User: The target is a proprotein convertase P-domain-containing protein from Actinomycetes, possibly just one domain of it.

Target sequence: PDPDPEPPAGDYVNTDNVNIPDYGGWVASDINVTGRSGNGPAALKVAVDIKHTFRGDLTVVLEAPDGTDFVLKNWSYYDSAANVVETYTVDASRVAANGTWQLWVRDSYPNDTGYIDSFGLTF

Starting antibody Fv, with heavy (HC) and light (LC) chains each numbered sequentially: VH: QVQLVQSGAEVKKPGSSVKVSCKASGYISDIDEIHWVRQAPGQGLEWMGWIEMDSGGTQYNEKFKGRVTITADKSTSTAYMELSSLRSEDTAVYYCAREKYNTLYWGQGTTVTVSS VL: DIQMTQSPSSLSASVGDRVTITCKASQNIEYNLAWYQQKPGKAPKSLISSSTTLQSGVPSRFSGSGSGTDFTLTISSLQPEDFATYFCQQNYGSNSTFGQGTKVEIK

Backbone model:
Amino acid sequence: PDPDPEPPAGDYVNTDNVNIPDYGGWVASDINVTGRSGNGPAALKVAVDIKHTFRGDLTVVLEAPDGTDFVLKNWSYYDSAANVVETYTVDASRVAANGTWQLWVRDSYPNDTGYIDSFGLTF
Amino acid sequence: QVQLVQSGAEVKKPGSSVKVSCKASGYISDIDEIHWVRQAPGQGLEWMGWIEMDSGGTQYNEKFKGRVTITADKSTSTAYMELSSLRSEDTAVYYCAREKYNTLYWGQGTTVTVSS
Amino acid sequence: DIQMTQSPSSLSASVGDRVTITCKASQNIEYNLAWYQQKPGKAPKSLISSSTTLQSGVPSRFSGSGSGTDFTLTISSLQPEDFATYFCQQNYGSNSTFGQGTKVEIK
């Protein structure tokens, strides 16, 4: 059997779990990108795997090294599905590629819990 | 860097209202919360409320009992705080602050003086 | 509302001293506490978020600790630019509140 049945895709990957508190503040998973010159691509791929009992409660944001935010998913009252397993595309052509990229997640509603399972970047 | 620029100082009479603006420079996300905090002369910080730019959702400090209204204009990245039925004890510096990942980044403050 | 109580309300210290400021919440707020520095006539400046996370550009002599109800800001070796008023802030739940502040003065 596959020990990681849904491995994140990407040039850079963080597979460490980050707990998402029930109705708490923001938490982050980090990727430190090195070895690039210049800015990111117009189509930066952001692979996200978040385990959560009610994904509609979550806001998911990618923060670039210079502090620029890319909102990948905002909360949704009507979205009761579990988990966020998506690959997003963001235009990173105006931000430097090297540095710490952070996937920020916040649960804004009580009684549902989860964790960031993994996140990955493909340049 | 996020910069917040607030409207200028105000002098008001008791019983009137004041509306302070807070424009975010370089603000590209409307999921951020904008908080309003005031500080009376020689006193500490008093949280007044917040607004989430995306939803327009708000939360208020009960102390103000409906005297405060916080609004936002997403198209200009500007938040507003209006405080009504002003009293002399409302004399304070009023700050807006952007909450980014569990901490606040503050505007320069707006002095509001309420005197008869 | 969650009450935040800072201790002490003021203190006098010398350059090089270790300074400890505490903040106590009236209920469990997990790690949802931030620390700010404010100098006279200036807006507050963020030092620490989530109880322990040092903000970018903040000197390493600042550190935060604690969770639940008891939190501490420590300045390991006080510098002249550190004489200021310090505030804690809880951001647990939908409301927020500040401690009353701690003024750190030159001895």
């Amino acid at each position: 059997p596959d020990p990681d049945p849904e491995p994140p895709a990407g040039d850079y990957v963080n597979t460490d779990n980050v707990n998402i508190p029930d109705y708490g503040g923001w938490v982050a998973s980090d990727i430190n990108v090195t070895g690039r010159s210049g800015n990111g691509p117009a189509a930066l791929k952001v692979a996200v795997d978040i385990k959560h009992t009610f994904r509609g409660d979550l806001t998911v944001v990618l923060e670039a090294p210079d502090g620029t935010d890319f909102v990948l998913k905002n909360w949704s009252y009507y979205d009761s599905a579990a988990n966020v397993v998506e690959t997003y595309t963001v235009d990173a052509s105006r931000v430097a590629a090297n540095g710490t990229w952070q996937l920020w997640v916040r649960d804004s509603y009580p009684n549902d819990t989860g964790y960031i399972d993994s996140f990955g970047l493909t340049f | 860097q996020v910069q917040l620029v607030q409207s200028g100082a105000e002098v008001k009479k008791p019983g009137s209202s004041v509306k302070v603006s807070c424009k975010a420079s370089g603000y590209i996300s409307d999921i951020d919360e904008i908080h309003w905090v005031r500080q009376a002369p020689g006193q500490g910080l008093e949280w007044m409320g917040w607004i989430e730019m995306d939803s327009g959702g708000t939360q208020y400090n009960e102390k103000f009992k409906g005297r405060v209204t916080i609004t936002a204009d997403k198209s200009t990245s500007t938040a507003y705080m209006e405080l009504s039925s002003l009293r002399s004890e409302d004399t304070a510096v009023y700050y807006c602050a952007r909450e980014k990942y569990n901490t606040l980044y503050w505007g320069q403050g707006t002095t509001v003086t309420v005197s008869s | 509302d969650i009450q935040m109580t800072q201790s002490p309300s003021s203190l006098s210290a010398s350059v090089g001293d270790r300074v400890t400021i505490t903040c106590k919440a009236s209920q469990n707020i997990e790690y949802n506490l931030a620390w700010y520095q404010q100098k006279p006539g200036k807006a507050p400046k963020s030092l620490i978020s989530s109880s322990t996370t040092l903000q970018s550009g903040v000197p390493s002599r600042f550190s935060g600790s604690g969770s639940g109800t008891d939190f501490t800001l420590t300045i390991s070796s006080l510098q002249p630019e550190d004489f200021a008023t310090y505030f804690c802030q809880q951001n647990y739940g939908s409301n927020s509140t500040f401690g009353q502040g701690t003024k750190v003065e030159i001895k």

Advisor: Every structure and outcome here comes from a model's prediction, not from an experiment.

User: What's the likely effect of HC Asp54Ala/Tyr101Arg/Asn102Asp? On the target, Asp54 hydrogen-bonds to Asn74; Tyr101 lies against Trp26, Glu63, Asp69 and Trp104, hydrogen-bonding to Asp69; and Asn102 contacts Gly25 and Trp26, bonding to the latter's backbone.

Advisor: A predicted loss in binding. HC Arg101 forms salt bridges with target Glu63 and Asp69, and HC Asp102 keeps the backbone bond, but HC Ala54 has no steady partner. The binder shifts, breaking HC Glu33's salt bridge to target Arg106. The new charge pairs apparently cannot offset the losses.

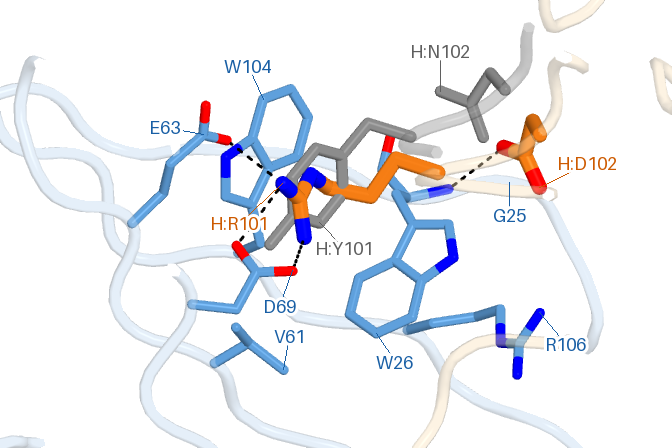
HC Tyr101Arg/Asn102Asp near target Trp26, Glu63 and Asp69, with old side chains gray, new ones orange and target residues blue. In every panel, a dashed line is a polar contact in that particular model; the text follows the consensus of the predictions, so the two can differ.

User: Tell me whether HC Tyr101Val/LC Gly93Ile is predicted to bind better or worse than the baseline, our best design so far. Tyr101 sits by the target's Trp26 and Trp104, while Gly93 only grazes its Tyr23.

Advisor: Far worse, by prediction, with no reliable binding pose. Valine may be too short to replace the ring, though either edit could be responsible.

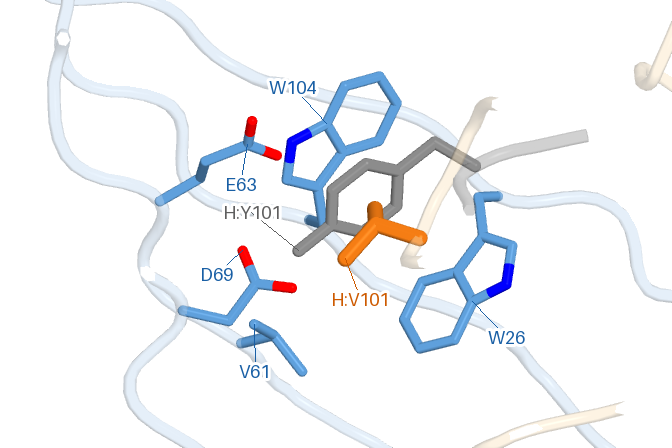
HC Tyr101Val with target Trp26, Glu63, Asp69 and Trp104.

User: What would you expect HC Tyr101Phe alone to do to binding, if anything? It removes the hydroxyl that bonds to target Asp69.

Advisor: Probably nothing, so the baseline stays. Phenylalanine keeps the ring's contacts and adds target Val61. This suggests that the ring matters and the hydroxyl is dispensable.

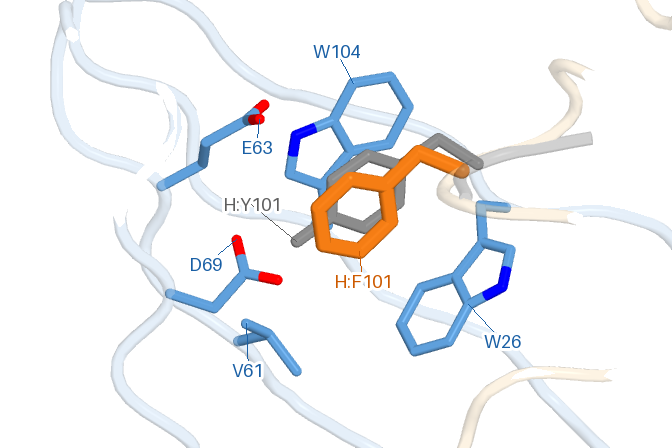
HC Tyr101Phe with target Trp26, Val61, Asp69 and Trp104.

User: Should HC Ile28Thr/LC Asn32Glu/Gly93Asn be avoided? Ile28 has no steady target contact, Asn32 hydrogen-bonds to the backbone of target Gly25, and Gly93 brushes target Tyr23.

Advisor: Yes, predicted binding drops sharply, and the antibody cannot be placed with confidence. A glutamate at LC 32 may sit poorly beside a backbone carbonyl, but its effect cannot be separated from the other edits.

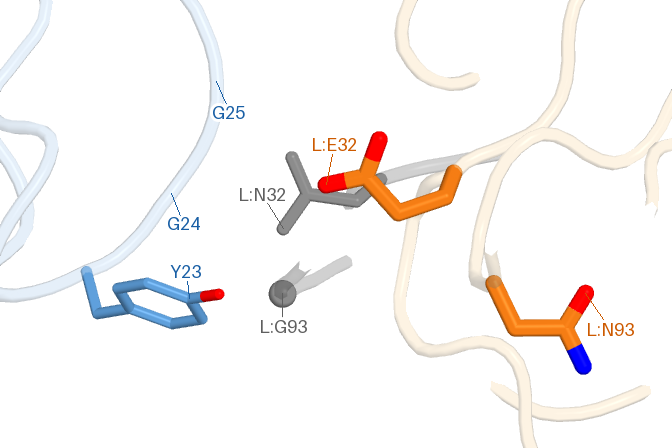
LC Asn32Glu/Gly93Asn beside target Tyr23, Gly24 and Gly25.

User: Does LC Asn32Ser/Tyr92Ile compromise recognition? Asn32 makes that bond to target Gly25, and Tyr92 skims target Tyr23.

Advisor: No, recognition looks unaffected in the model, and the baseline stands. Both new side chains only graze those same partners, so the asparagine's hydrogen bond seems expendable.

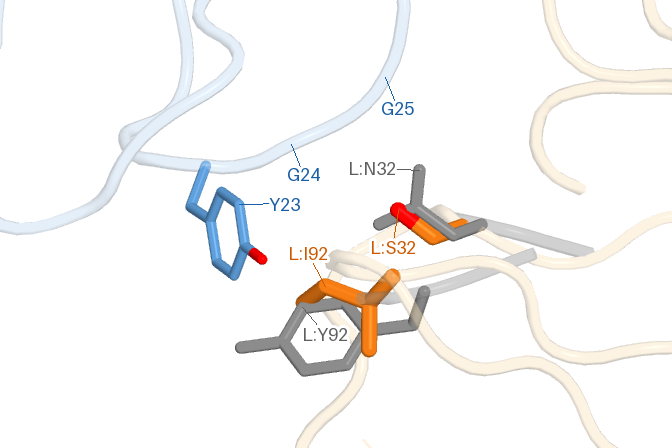
LC Asn32Ser/Tyr92Ile beside target Tyr23, Gly24 and Gly25.

User: Would HC Ile28Thr/Lys100Asn/Asn102Leu be a stronger or weaker candidate? Ile28 has no lasting partner, Lys100 pairs with target Asp69 and bonds to the Gly67 backbone, and Asn102 bonds to the target's Trp26 backbone.

Advisor: Much weaker, the prediction suggests, with no dependable pose. Asparagine cannot make a salt bridge, and leucine's side chain cannot hydrogen-bond. Either loss could matter, as could the change at HC 28.

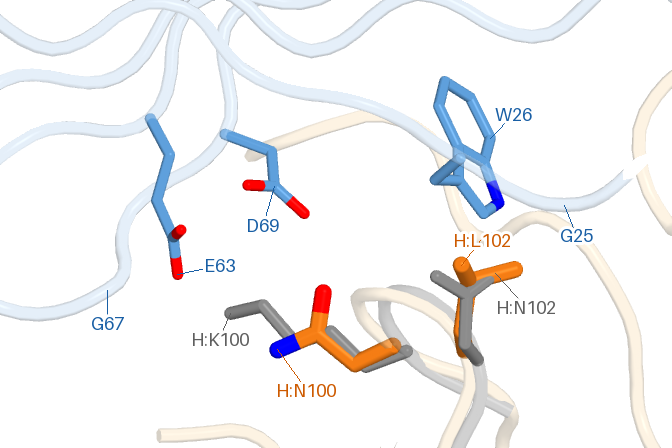
HC Lys100Asn/Asn102Leu laid onto the earlier design's pose, near target Trp26, Gly67 and Asp69.

User: What's the likely effect of HC Asn102Gln alone? The asparagine rests against target Gly25 and Trp26 and bonds to the latter's backbone.

Advisor: A large loss in predicted binding. Glutamine still contacts Trp26 but misses its backbone. The pose shifts, separating HC Glu33 from target Arg106 and LC Asn32 from target Gly25. The amide is the same, so the extra length probably puts it out of register.

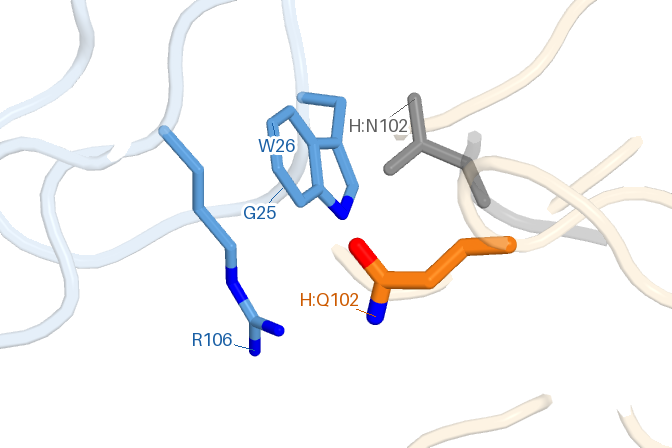
HC Asn102Gln with target Gly25, Trp26 and Arg106.

User: Does HC Asn102Val, replacing that same backbone-bonding residue, leave predicted binding better or worse?

Advisor: Far worse, as modelled. Valine makes only glancing contact with target Trp26, the binder moves, and the same links to Arg106 and Gly25 break. This position appears to need a side chain that is both short and polar.

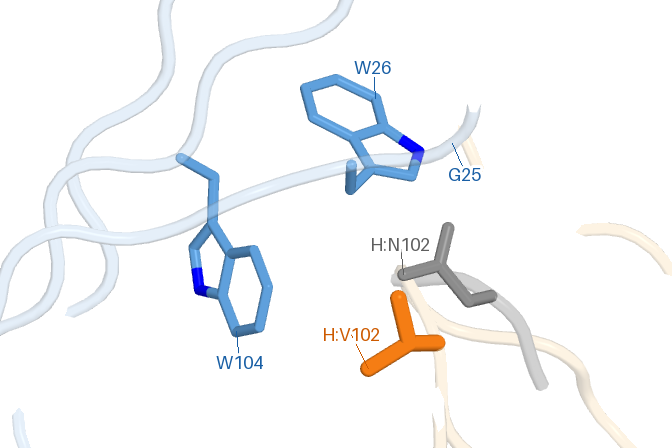
HC Asn102Val with target Gly25, Trp26 and Trp104.

User: What would you expect from HC Ile28Arg? The isoleucine makes no steady contact with the target.

Advisor: It is expected to weaken binding greatly, and no trustworthy pose emerges. The contacts don't explain this. Ile28 may support the shape of its own loop, which would also fit the poor showing of both variants carrying threonine there.

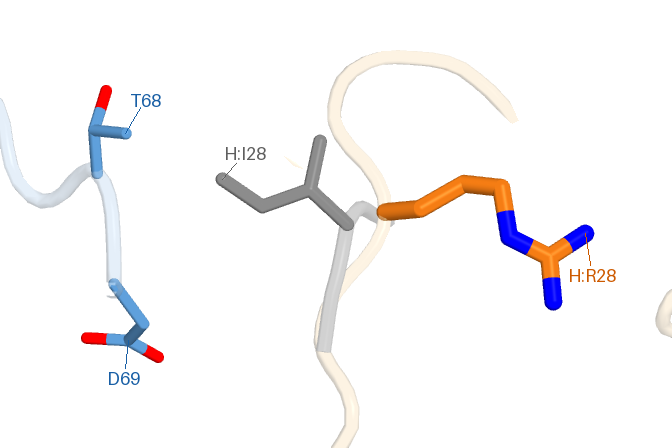
HC Ile28Arg with target Thr68 and Asp69.

User: Should HC Tyr101Pro/Asn102Glu/LC Gly93Asp be avoided? Tyr101 contacts the target's Trp26 and Trp104, Asn102 bonds to its Trp26 backbone, and Gly93 lightly touches its Tyr23.

Advisor: Yes, computed binding falls steeply, and the pose is uncertain. Proline removes the aromatic ring and constrains the loop, while glutamate has glutamine's excess length. Added negative charge near an acidic patch may also hurt, but no cause is isolated.

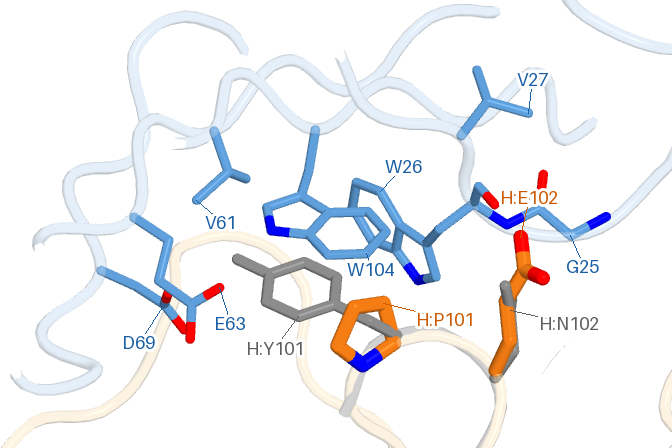
HC Tyr101Pro/Asn102Glu laid onto the earlier design's pose, near target Trp26, Glu63, Asp69 and Trp104.

User: Does HC Glu33Gln/LC Asn32Leu compromise recognition? Glu33 forms the salt bridge with target Arg106, and Asn32 bonds to the target's Gly25 backbone.

Advisor: No, predicted recognition improves, and this variant becomes the baseline. LC Leu32 settles against target Gly25 and Val27, and HC Gln33 rests on target Arg106. The binder repositions so that HC Glu99 takes over the salt bridge and HC Ser55 meets target Trp75, although HC Lys100 loses its bond to target Gly67. A nonpolar partner plausibly suits Val27, and Arg106 still has an acid beside it, but the credit belongs to the pair of edits.

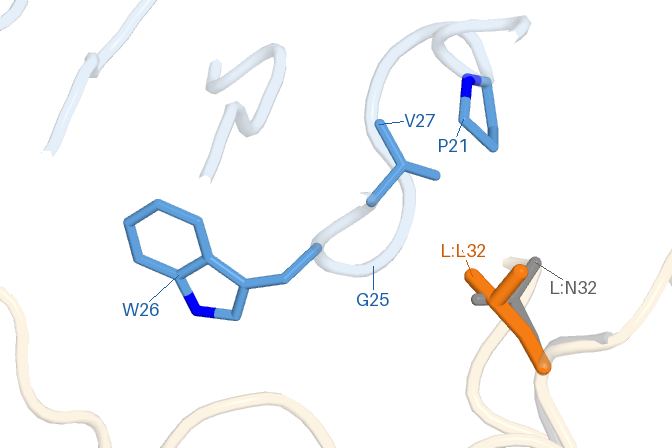
LC Asn32Leu, with the old binder laid onto the new pose, near target Gly25, Trp26 and Val27.

User: Would HC Gly57Arg be a stronger or weaker candidate? The glycine has no stable contact with the target.

Advisor: Stronger, by prediction, so it is carried forward. The arginine lies along target Trp75 and hydrogen-bonds to the target's Ser108 backbone. HC Glu52 also gains a bond to Trp75 and HC Gln59 engages target Tyr23, while HC Gln33 and Ser55 lose their contacts. Arginine's long reach and flat, positive tip probably suit an aromatic ring with a backbone carbonyl nearby.

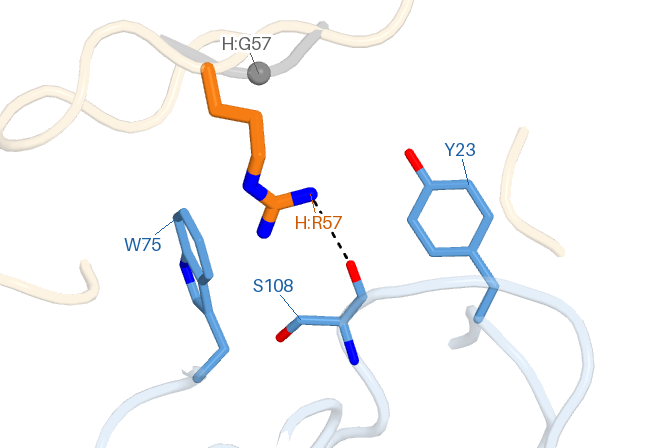
HC Gly57Arg with target Tyr23, Trp75 and Ser108.

User: What's the likely effect of HC Tyr101Ala/LC Tyr92Arg/Ser94Arg? Tyr101 spans the target's Trp26, Glu63, Asp69 and Trp104. Tyr92 now rests on target Pro21, and Ser94 lies against target Tyr23 with a backbone-to-backbone bond.

Advisor: A large loss in computed binding. HC Ala101 reaches only Trp104. LC Arg92 keeps Pro21 and bonds to the target's Asp22 backbone, but LC Arg94 loses the backbone bond to Tyr23, and LC Asn91 loses its own to target Gly25. Both the missing ring and the disturbed backbone pairing could contribute.

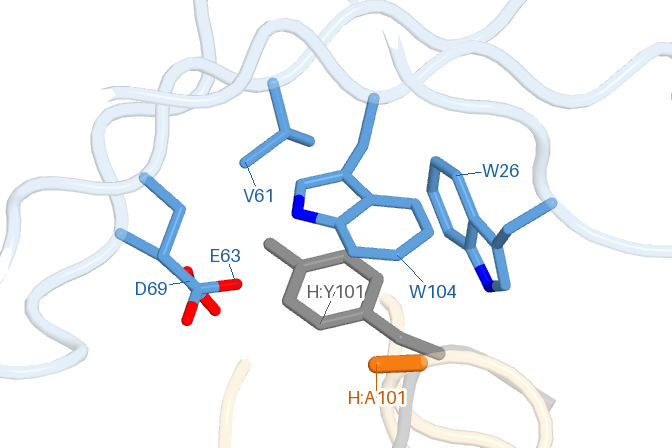
HC Tyr101Ala with target Trp26, Glu63, Asp69 and Trp104.

User: Is HC Arg57Ser/LC Tyr31Trp better or worse than the baseline? Arg57 holds target Trp75 and Ser108, while Tyr31 skims target Val18, Val27 and Ala28.

Advisor: Worse, according to the prediction. LC Trp31 sits against Val27, but HC Ser57 makes no steady contact, and HC Gln59 lets go of target Tyr23. Since arginine helps on its own, its removal is the likelier cause.

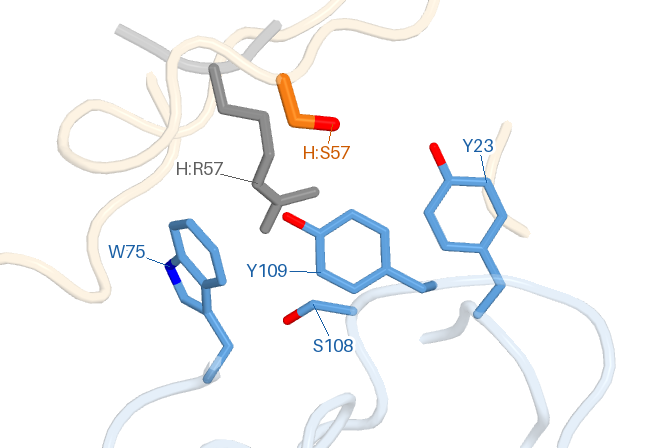
HC Arg57Ser with target Tyr23, Trp75, Ser108 and Tyr109.

User: What would you expect HC Lys100Met/LC Leu32Thr to do? Lys100 pairs with target Asp69, and Leu32 covers target Gly25 and Val27.

Advisor: Weaken binding, the model predicts. HC Met100 finds no lasting partner, and LC Thr32 only brushes target Trp26. Some contacts form elsewhere, but hydrogen bonds to the target's Asn19, Tyr23 and Trp75 are lost. Giving up a charge pair and a nonpolar contact together probably accounts for the drop.

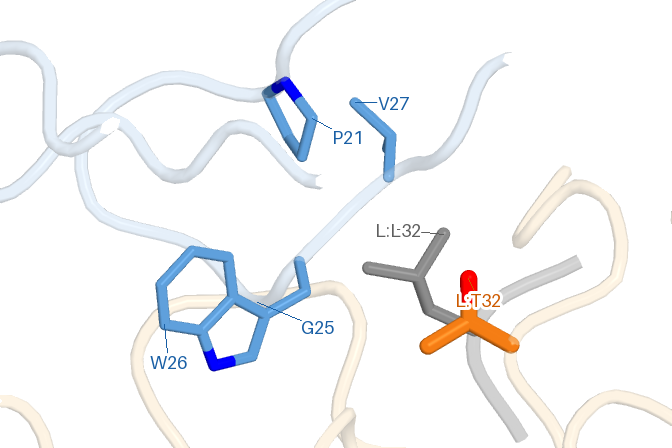
LC Leu32Thr with target Gly25, Trp26 and Val27.

User: Should HC Ile31Val be avoided? The isoleucine nestles against target Trp26, Thr59 and Val71.

Advisor: Not necessarily; it is predicted to be neutral, and the baseline keeps isoleucine. Valine holds the same contacts, and its backbone bonds to target Arg106. Either branched, nonpolar side chain seems to cover this patch adequately.

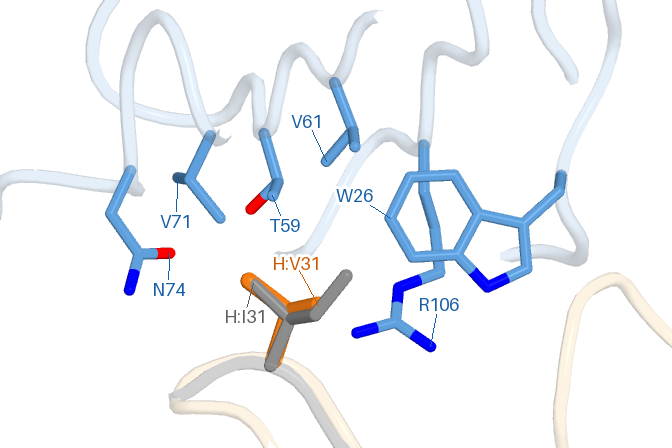
HC Ile31Val with target Trp26, Thr59, Val71 and Arg106.

User: Does HC Tyr101Phe/LC Asn91Val/Gly93Thr compromise recognition? Tyr101 sits in its usual patch, bonded to target Asp69. Asn91 pairs backbone to backbone with target Gly25, and Gly93 grazes target Tyr23 and Gly24.

Advisor: No, modelled recognition improves, and all three edits enter the baseline. HC Phe101 again adds target Val61, while LC Val91 and Thr93 keep their predecessors' contacts. HC Glu99 gains a hydrogen bond to target Trp26, and LC Tyr92 a backbone bond to Gly25, which LC Leu32 no longer touches. Phenylalanine alone is neutral in the starting design, so the LC edits may help by shaping their loop, though that is untested separately.

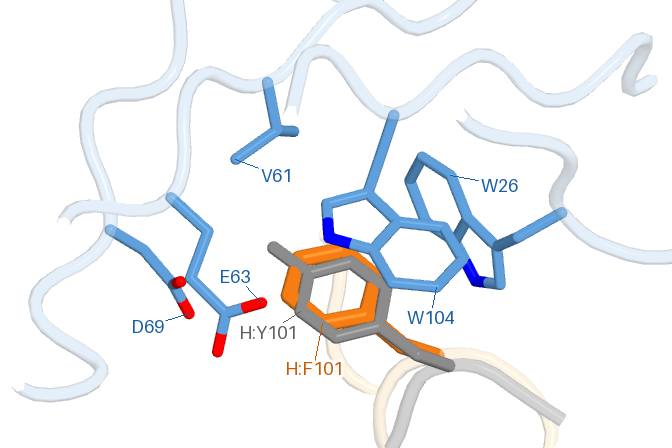
HC Tyr101Phe with target Trp26, Val61, Glu63, Asp69 and Trp104.

User: Which design is best overall, and what does this target want from a binder?

Advisor: The best carries HC Glu33Gln/Gly57Arg/Tyr101Phe and LC Asn32Leu/Asn91Val/Gly93Thr. It is predicted to bind far better than the start, with a confidently modelled interface.

Its sequence: VH: QVQLVQSGAEVKKPGSSVKVSCKASGYISDIDQIHWVRQAPGQGLEWMGWIEMDSGRTQYNEKFKGRVTITADKSTSTAYMELSSLRSEDTAVYYCAREKFNTLYWGQGTTVTVSS VL: DIQMTQSPSSLSASVGDRVTITCKASQNIEYLLAWYQQKPGKAPKSLISSSTTLQSGVPSRFSGSGSGTDFTLTISSLQPEDFATYFCQQVYTSNSTFGQGTKVEIK

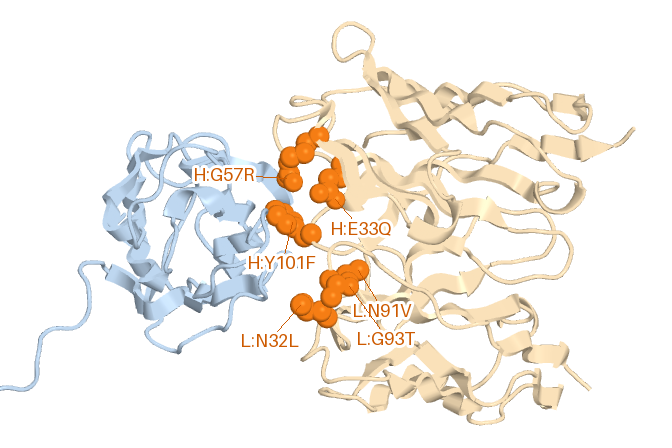
The whole final complex, with the target pale blue, the binder pale orange and side chains that differ from the start as orange spheres.

The predictions favor a binder built around target Trp26. That means an aromatic ring at HC 101, either phenylalanine or tyrosine, reaching across to Trp104; asparagine at HC 102, short and polar enough to bond to the Trp26 backbone; and isoleucine or valine at HC 31, over target Thr59 and Val71.

Around that core, they favor complementary charges: HC Lys100 for target Asp69, and HC Glu52 and Glu99 for target Arg106. Arginine at HC 57 adds reach to the target's Trp75, Ser108 and Tyr109. The favored light chain offers a nonpolar LC Leu32 to target Val27, while LC 91, 92 and 94 pair their backbones with target Gly25 and Tyr23.

The predictions argue against lengthening HC 102 or making it nonpolar, and against combinations that remove the ring at HC 101, the lysine at HC 100 or the arginine at HC 57. They also favor leaving HC Ile28 alone, even though it has no steady contact with the target.